# Fitting a nanobody to a bacterial DUF4265 domain-containing protein

How can a binder cover hydrophobic side chains without stranding the charges beside them away from water? This site on a bacterial DUF4265 domain-containing protein poses that problem, mixing nonpolar groups with acidic residues and an arginine.

Target sequence: MEIVSFISIQDDPPDLILSFALWQADLDDIRSLILMRTPEYEVFLYESERGVRVSDEAWLNEEDHMLKKIEFDDDLVRIITNHHQFELDLRKVDKEEIEQAKNFLKKMNFDNCFEIQIR

Starting nanobody: EVQLVESGGGLVQAGGSLRLFCAASGFPFSVSSMAWLRQAPGKRREWVADINIGGETYYADSVKDRFTISRDNAKNTVSLQMNSLKPEDTAIYFCARSLGVFRGPIRENVGLYFYWGQGTQVTVSS

Structure prediction before any mutation:
């Protein structure tokens, strides 16, 4: 279970970027888990590269993951890709930041390329 | 399968020059943004330079005016010309692919660069 310090949103055309700042107690530092989509350039990409890409700052030379599902359950969010699952603890995140993130995820999901569940 | 193979690294004296090459395959290179990242011993990986599909180039302040990134879409290669090298440029240099166009400081976040090569070592002696 990763602890989230804050959520960052960058709505800077043509990019849609949402980042979870994961606290690294061992390093006294932040590691980014990034959800990114650039819709205007998707026509130039293979079908398997279209949608929301998930990138963990700690990954080296690994094939990236595409977002399949994101589930909000109280103060927990689960992020499910075609290759991995993250469980994130949001108890330290401002509730307004969480609501803004949910709204931004809906914007990223304009074509229903991934599943959003909120409970 | 995406493959990025870096070459051209080596040992060079301060003030010298090196040219790095990245051979890319397995993706539509001409419509991908490409970057060079580096990791110095004991440090986190950092962004050095990138070049977008339109050929526009961007540089970290620490390398601006010394390094030049370029691409050859006919050969599917990205190059980094490094001039006036300093000991602090010593690092493993990685070629990387991004699917986005970044603006401002966010481009410096290495988590936004997907698909990495194995890297090529550059060592600058004082």
């Amino acid at each position: 279970m990763e602890i989230v310090s804050f959520i960052s949103i960058q709505d800077d055309p043509p990019d849609l970027i949402l980042s979870f700042a994961l606290w690294q107690a061992d390093l006294d530092d932040i590691r980014s888990l990034i959800l990114m989509r650039t819709p205007e350039y998707e026509v130039f990409l293979y079908e398997s590269e279209r949608g929301v890409r998930v990138s963990d700052e700690a990954w080296l030379n690994e094939e990236d993951h595409m977002l399949k599902k994101i589930e909000f359950d109280d103060d927990l969010v689960r992020i499910i890709t075609n290759h991995h699952q993250f469980e994130l603890d949001l108890r330290k995140v401002d509730k307004e930041e969480i609501e803004q993130a949910k709204n931004f995820l809906k914007k990223m999901n304009f074509d229903n390329c991934f599943e959003i569940q909120i409970r | 399968e995406v493959q990025l193979v870096e070459s051209g690294g080596g040992l060079v004296q301060a003030g010298g020059s090196l040219r790095l090459f990245c051979a890319a395959s397995g993706f539509p290179f001409s419509v991908s943004s490409m970057a060079w990242l580096r990791q110095a011993p004991g440090k986190r990986r950092e962004w050095v330079a990138d070049i977008n599909i339109g050929g526009e180039t961007y540089y970290a302040d620490s390398v601006k005016d010394r390094f030049t990134i370029s691409r050859d879409n006919a050969k599917n290669t990205v190059s980094l010309q490094m001039n006036s090298l300093k000991p602090e440029d010593t690092a493993i240099y990685f070629c990387a692919r991004s699917l986005g166009v970044f603006r401002g400081p966010i481009r410096e976040n290495v988590g936004l660069y997907f698909y990495w090569g194995q890297g090529t070592q550059v060592t600058v002696s004082s």

Every structure and outcome here is a computed prediction, with no binding measurement behind it. Residues are numbered sequentially along each chain, not by an antibody scheme. Each step makes replacements in the current lead, the best nanobody so far.

## Ser98→Gly and Phe114→Asn

In CDR3, Ser98 grazes target Met36, while Phe114 rests against target Met36, Arg53 and Ser55. Do these replacements gain binding?

No, they are predicted to lose binding, and no reliable complex emerges. Loss of the aromatic packing is a plausible cause.

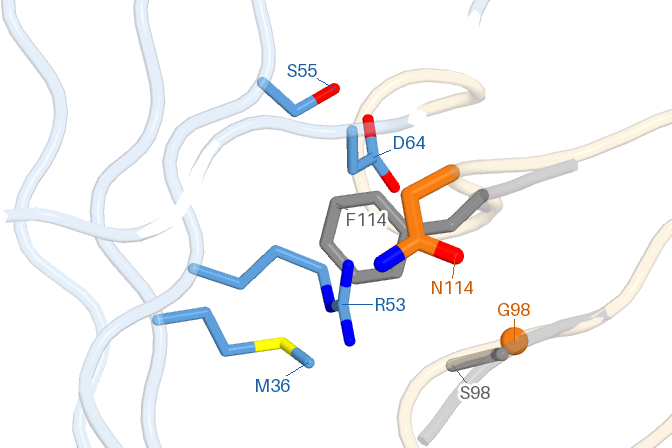
Phe114→Asn and Ser98→Gly are overlaid on the earlier pose near target Met36, Arg53 and Ser55, with old side chains gray, new ones orange and target residues blue. These views use one predicted model apiece and draw its polar contacts as dashes; a bond that most other predictions lack is treated as absent in the text.

## Phe27→Asp and Leu112→Gly

Phe27 in CDR1 brushes target Tyr46 and Glu49, and Leu112 in CDR3 covers target Ile34. With both replaced, would the nanobody be a poorer binder?

Yes, a poorer one is predicted, with its placement uncertain. Glycine may leave Ile34 uncovered, and aspartate may repel Glu49.

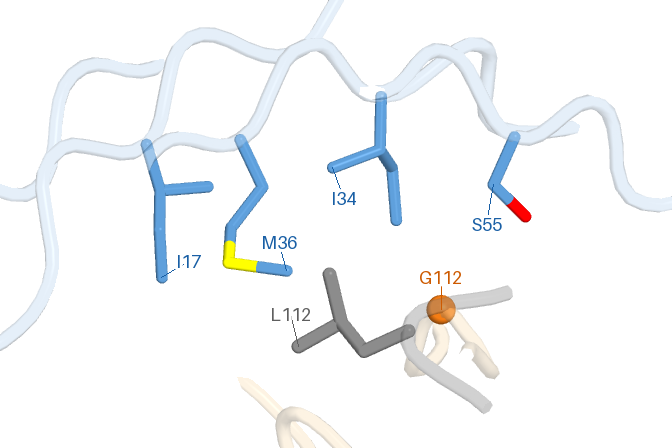
Leu112→Gly is shown with target Ile17, Ile34 and Met36.

## Val101→Arg and Arg103→Phe

In CDR3, Val101 touches target Pro14 and Tyr41, and its backbone hydrogen-bonds to target Asp15. Arg103 hydrogen-bonds to the backbone of target Pro13. How would binding shift with these replacements?

It is predicted to weaken, with no clear docking. Phenylalanine cannot supply a side-chain hydrogen bond, and arginine may suit valine's nonpolar surroundings poorly.

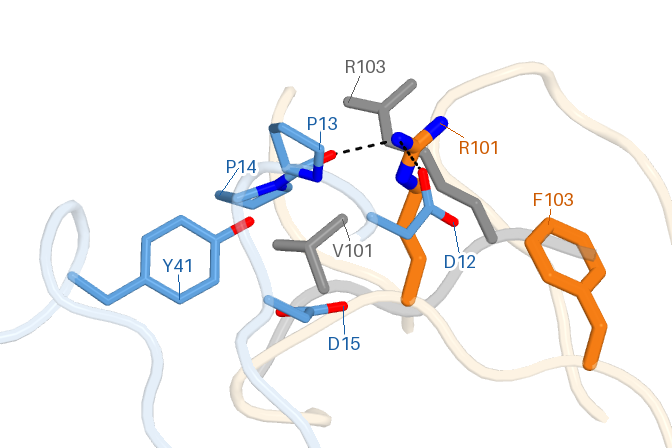
Val101→Arg and Arg103→Phe appear beside target Pro13, Pro14, Asp15 and Tyr41.

## Arg97→Asn and Gly100→Tyr

In CDR3, Arg97 forms a salt bridge with target Glu49, and Gly100 skims target Asp15, Met36 and Thr38. How does this variant stack up against the current lead?

It falls behind in predicted binding, and its position is unresolved. The lost charge pair or crowding by tyrosine could be responsible.

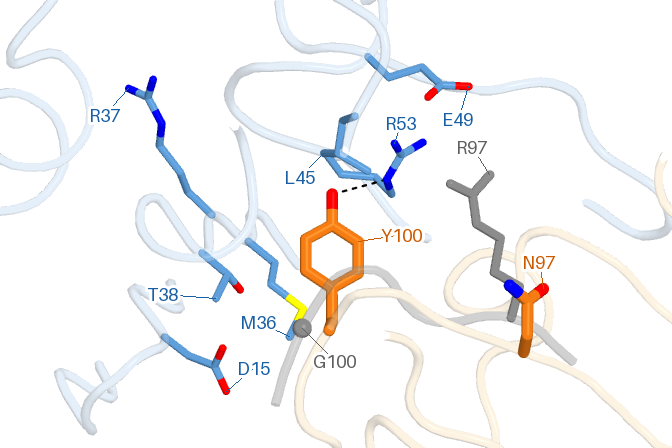
Arg97→Asn and Gly100→Tyr appear with target Asp15, Met36, Thr38 and Glu49.

## Leu99→Glu and Gly111→Ala

In CDR3, Leu99 lies against target Leu45 and Arg53, and the Gly111 backbone hydrogen-bonds to target Ser55. Should this count as a gain-of-binding variant?

Yes, the predicted gain is large, and it displaces the starting design as the current lead. Glu99 forms a salt bridge with target Arg53 and touches Met36 and Leu45. Ala111 keeps the backbone bond and adds packing against target Ile34 and Glu57, the latter also meeting binder Val110. Either replacement could drive the gain, which comes although binder Arg97 now sits near the like-charged Arg53.

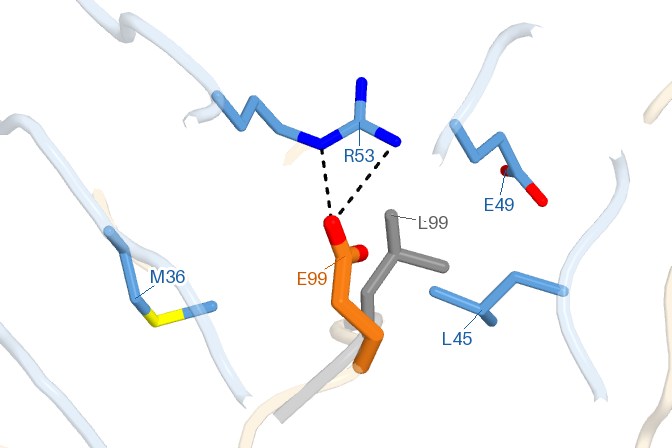
Leu99→Glu is shown among target Met36, Leu45, Glu49 and Arg53.

## Glu99→Phe and Asn109→Asp

Glu99 pairs with target Arg53, and Asn109 in CDR3 hydrogen-bonds to target Ser32. Suppose both are replaced: is the result a poorer binder?

No, it is predicted to be a better one, and both replacements carry forward. Phe99 contacts target Leu45, Glu49 and Arg53, and its backbone bonds to target Thr38. Asp109 keeps the Ser32 bond and touches target Ile34, though it nears the negative Glu57. Target Arg53 loses both its close approach to binder Arg97 and its hydrogen bond to binder Tyr115. Added packing and relief of that repulsion may outweigh the costs.

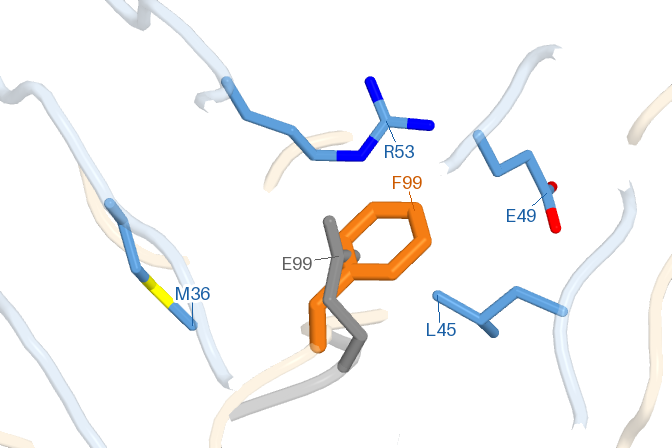
Glu99→Phe is shown among target Met36, Leu45, Glu49 and Arg53.

## Arg97→Tyr, Ile106→Glu and Phe114→Tyr

Arg97 pairs with target Glu49, Ile106 in CDR3 leans on target Gln10, and Phe114 covers target Met36, Arg53 and Ser55. How would binding shift with all three replaced?

It is expected to weaken sharply, and no dependable complex forms. Losing a salt bridge while adding negative charge near an acidic surface may contribute.

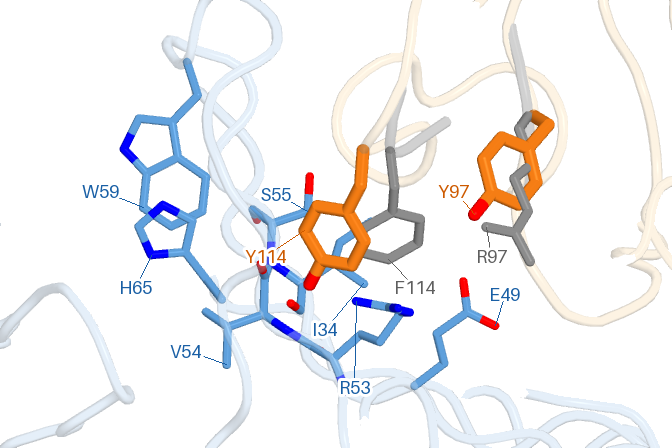
Phe114→Tyr and Arg97→Tyr are overlaid on the earlier pose near target Glu49, Arg53 and Ser55.

## Pro28→Met and Val110→Arg

Pro28 in CDR1 sits against target Tyr46, and Val110 in CDR3 against target Glu57. How does this variant compare with the current lead?

It is far behind in predicted binding, with no settled placement. Arginine could in principle pair with Glu57, but compact packing or proline's rigidity may matter more.

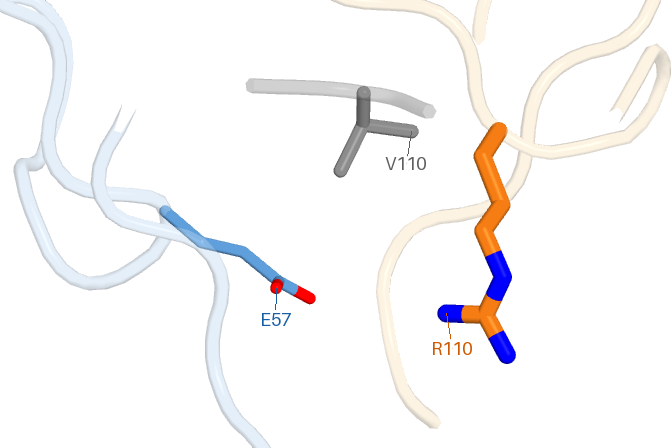
Val110→Arg is overlaid on the earlier pose beside target Glu57.

## Val110→Leu and Ala111→Arg

Both original residues touch target Glu57, and Ala111 also meets target Ile34 and Ser55. Does enlarging them gain binding?

No, a large loss is predicted, and the docking is uncertain. The extra bulk may push the loop's backbone away from Ser55.

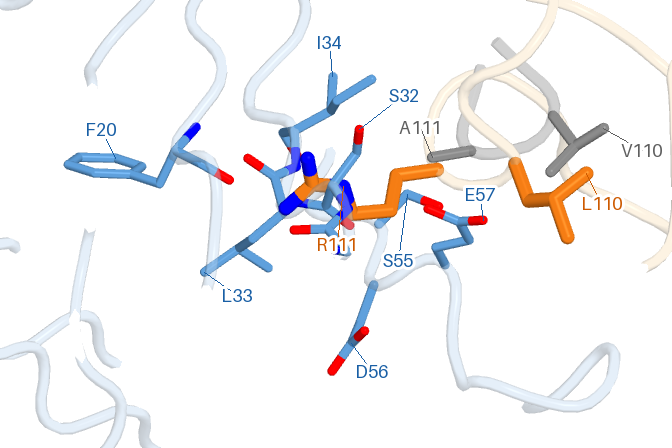
Val110→Leu and Ala111→Arg are overlaid on the earlier pose near target Ile34, Ser55 and Glu57.

## Ser98→Asp and Phe114→Tyr

Ser98 has no lasting target contact, while Phe114 lies over target Met36, Arg53 and Ser55. Would these replacements make a poorer binder?

Yes, a much poorer one is predicted, without a trustworthy bound structure. Burying a new carboxylate or hydroxyl may be costly.

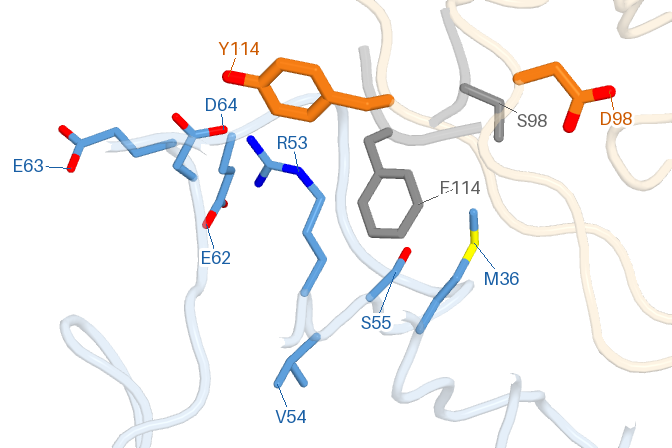
Ser98→Asp and Phe114→Tyr are overlaid on the earlier pose near target Met36, Arg53 and Ser55.

## Phe99→Trp, Ala111→Lys and Phe114→Trp

Phe99 and Phe114 both contact target Arg53, and Ala111 nestles against target Ile34 and Glu57. Which way would binding move with these larger residues?

It is predicted to fall steeply, leaving no clear binding mode. Three enlargements at once may overfill the interface.

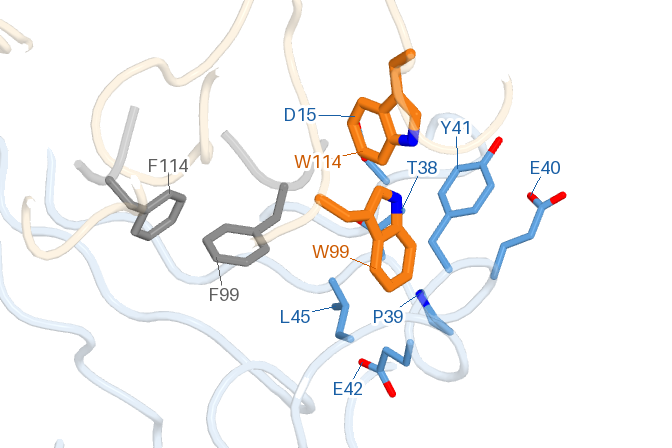
Phe99→Trp and Phe114→Trp appear with target Thr38, Tyr41 and Leu45.

## Phe102→Pro, Phe114→Val and Tyr115→Ser

In CDR3, Phe102 covers target Ile17 and Met36, and its backbone bonds to target Asp15. Phe114 also covers Met36, and Tyr115 hydrogen-bonds to target Asp64. Where does this variant stand against the current lead?

It trails far behind in computed binding and cannot be placed reliably. Removing three rings probably strips away packing, and proline has no backbone NH to donate.

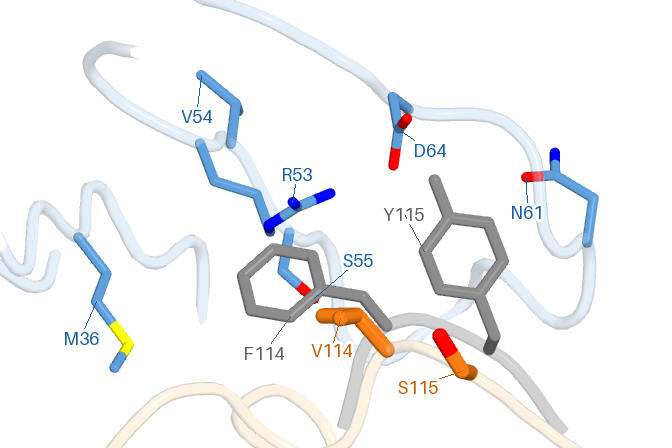
Phe114→Val and Tyr115→Ser appear with target Met36, Arg53 and Asp64.

## Phe27→Tyr and Ile106→Tyr

Phe27 lightly touches target Tyr46 and Glu49, and Ile106 rests on target Gln10. Is this a gain-of-binding variant?

No, it is predicted to lose heavily. Tyr27 grazes Tyr46, and Tyr106 reaches target Gln10 and Ile17. Meanwhile binder Phe102 leaves Ile17, and binder Phe99 loses its bond to target Thr38. Tyr106 may displace Phe102, although these contacts hardly explain so large a loss.

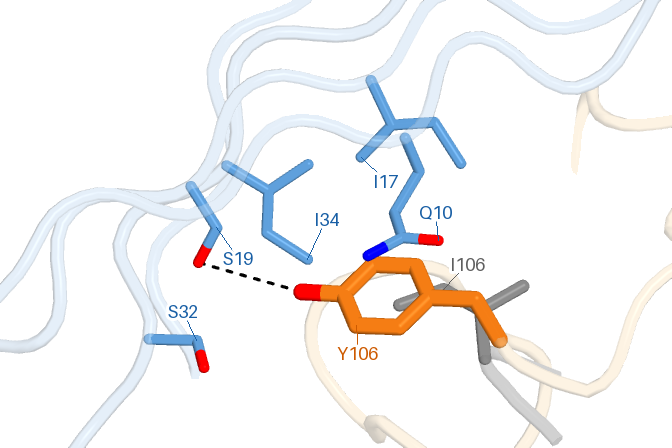
Ile106→Tyr is shown beside target Gln10, Ile17 and Ile34.

## Val31→Phe, Arg97→Lys and Tyr115→Trp

Val31 in CDR1 meets target Phe44, Arg97 pairs with target Glu49, and Tyr115 bonds to target Asp64. Suppose all three change: does binding suffer?

Yes, severely in the prediction, which yields no credible complex. Lysine keeps the charge but not arginine's geometry, and the new rings may fit poorly.

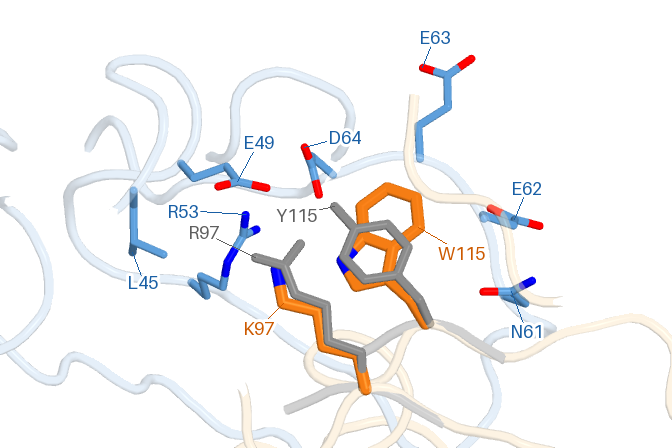
Arg97→Lys and Tyr115→Trp are overlaid on the earlier pose near target Glu49, Arg53 and Asp64.

## Phe102→Tyr and Ala111→Asn

Phe102 lies against target Ile17 and Met36, and Ala111 against target Ile34 and Glu57. How would binding respond to these more polar residues?

It is expected to weaken greatly. Asn111 keeps the bond to target Ser55 and adds one to the Glu57 backbone, but leaves Ile34. Tyr102 keeps Ile17 but loses target Met36 and Asp15, and binder Ile53 parts from target Tyr41. The added hydrogen bond apparently cannot repay the lost contacts.

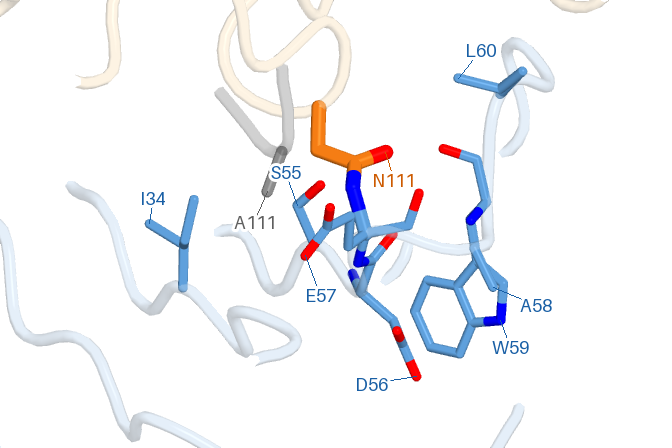
Ala111→Asn is shown with target Ile34, Ser55, Asp56 and Glu57.

## Gly100→Phe, Phe102→Trp and Asp109→His

Gly100 skims target Asp15, Met36 and Thr38, Phe102 covers target Ile17 and Met36, and Asp109 bonds to target Ser32. How does this variant fare against the current lead?

Its predicted binding is far behind, with no well-defined docking. This part of the loop may lack room for added bulk.

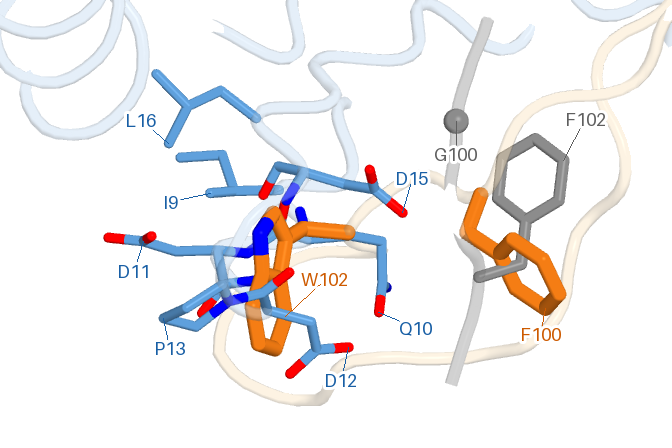
Gly100→Phe and Phe102→Trp are overlaid on the earlier pose near target Gln10, Pro13 and Asp15.

## Phe27→Ile and Ser98→Arg

Phe27 brushes target Tyr46 and Glu49, while Ser98 makes no consistent target contact. Does this pair of replacements gain binding?

No, a large loss is predicted, with the nanobody's position in doubt. The old contacts offer little explanation, though arginine might distort the base of CDR3.

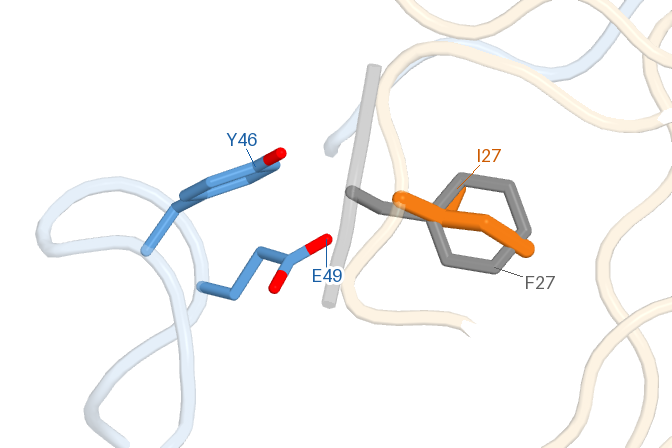
Phe27→Ile is shown beside target Tyr46 and Glu49.

## Phe27→Ile, Gly54→Leu and Phe99→Leu

Phe27 grazes target Tyr46 and Glu49, Gly54 in CDR2 has no regular target partner, and Phe99 contacts target Thr38, Leu45, Glu49 and Arg53. Would these replacements leave a poorer binder?

No, a better one is predicted, and all three are kept. Ile27 and Leu54 just reach target Tyr46 and Tyr41, respectively, while Leu99 retains only Leu45. Binder Pro28 gains target Leu45, binder Ala111 trades target Glu57 for Ser32, and binder Asp109 no longer sits close to Glu57. A subtle reseating may help, but no single replacement can take the credit. Since Ile27 is tolerated here, Arg98 is the likelier cause of the previous step's loss.

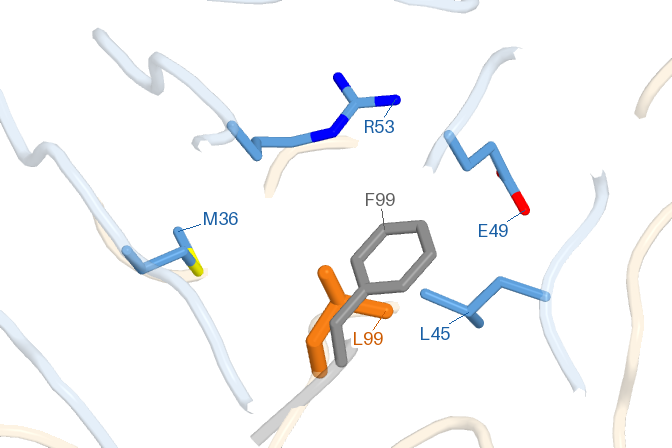
Phe99→Leu is shown among target Met36, Leu45, Glu49 and Arg53.

## Phe27→Ile, Gly54→Leu, Asn109→Asp and Gly111→Ala together

The best design overall carries these four replacements, with position 99 back at leucine. Its modelled interface is confident, and its predicted binding is far better than that of the start.

Final nanobody: EVQLVESGGGLVQAGGSLRLFCAASGIPFSVSSMAWLRQAPGKRREWVADINILGETYYADSVKDRFTISRDNAKNTVSLQMNSLKPEDTAIYFCARSLGVFRGPIREDVALYFYWGQGTQVTVSS

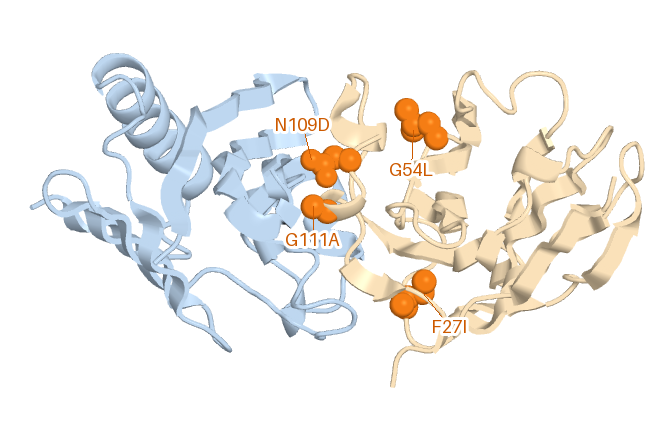
The final complex shows the target in pale blue and the binder in pale orange, with side chains that differ from the start as orange spheres.

## What this target wants from a binder

The predictions favor a largely hydrophobic CDR3 face over the target's strands: Phe102 and Ile106 on target Ile17, Leu112 on target Ile34 and Met36, and Phe114 on target Met36 and Arg53. They favor a small residue at binder position 111, where alanine adds packing while the backbone bonds to target Ser55. Position 99 is more permissive, with leucine, glutamate and phenylalanine each touching target Leu45 in a lead.

Around this core, binder Pro28, Val31 and Ile53 supply compact nonpolar partners for target Tyr46, Phe44 and Tyr41. Binder Arg97 and framework Arg44 pair with target Glu49 and Asp29, while the backbones of binder Val101 and Phe102 bond to target Asp15.

The predictions disfavor bulk at binder positions 100 and 111, charge at 98, and replacing Arg97, Phe102, Ile106 or Phe114. Each of these changes appears only alongside others, so the warnings are inferences rather than isolated effects.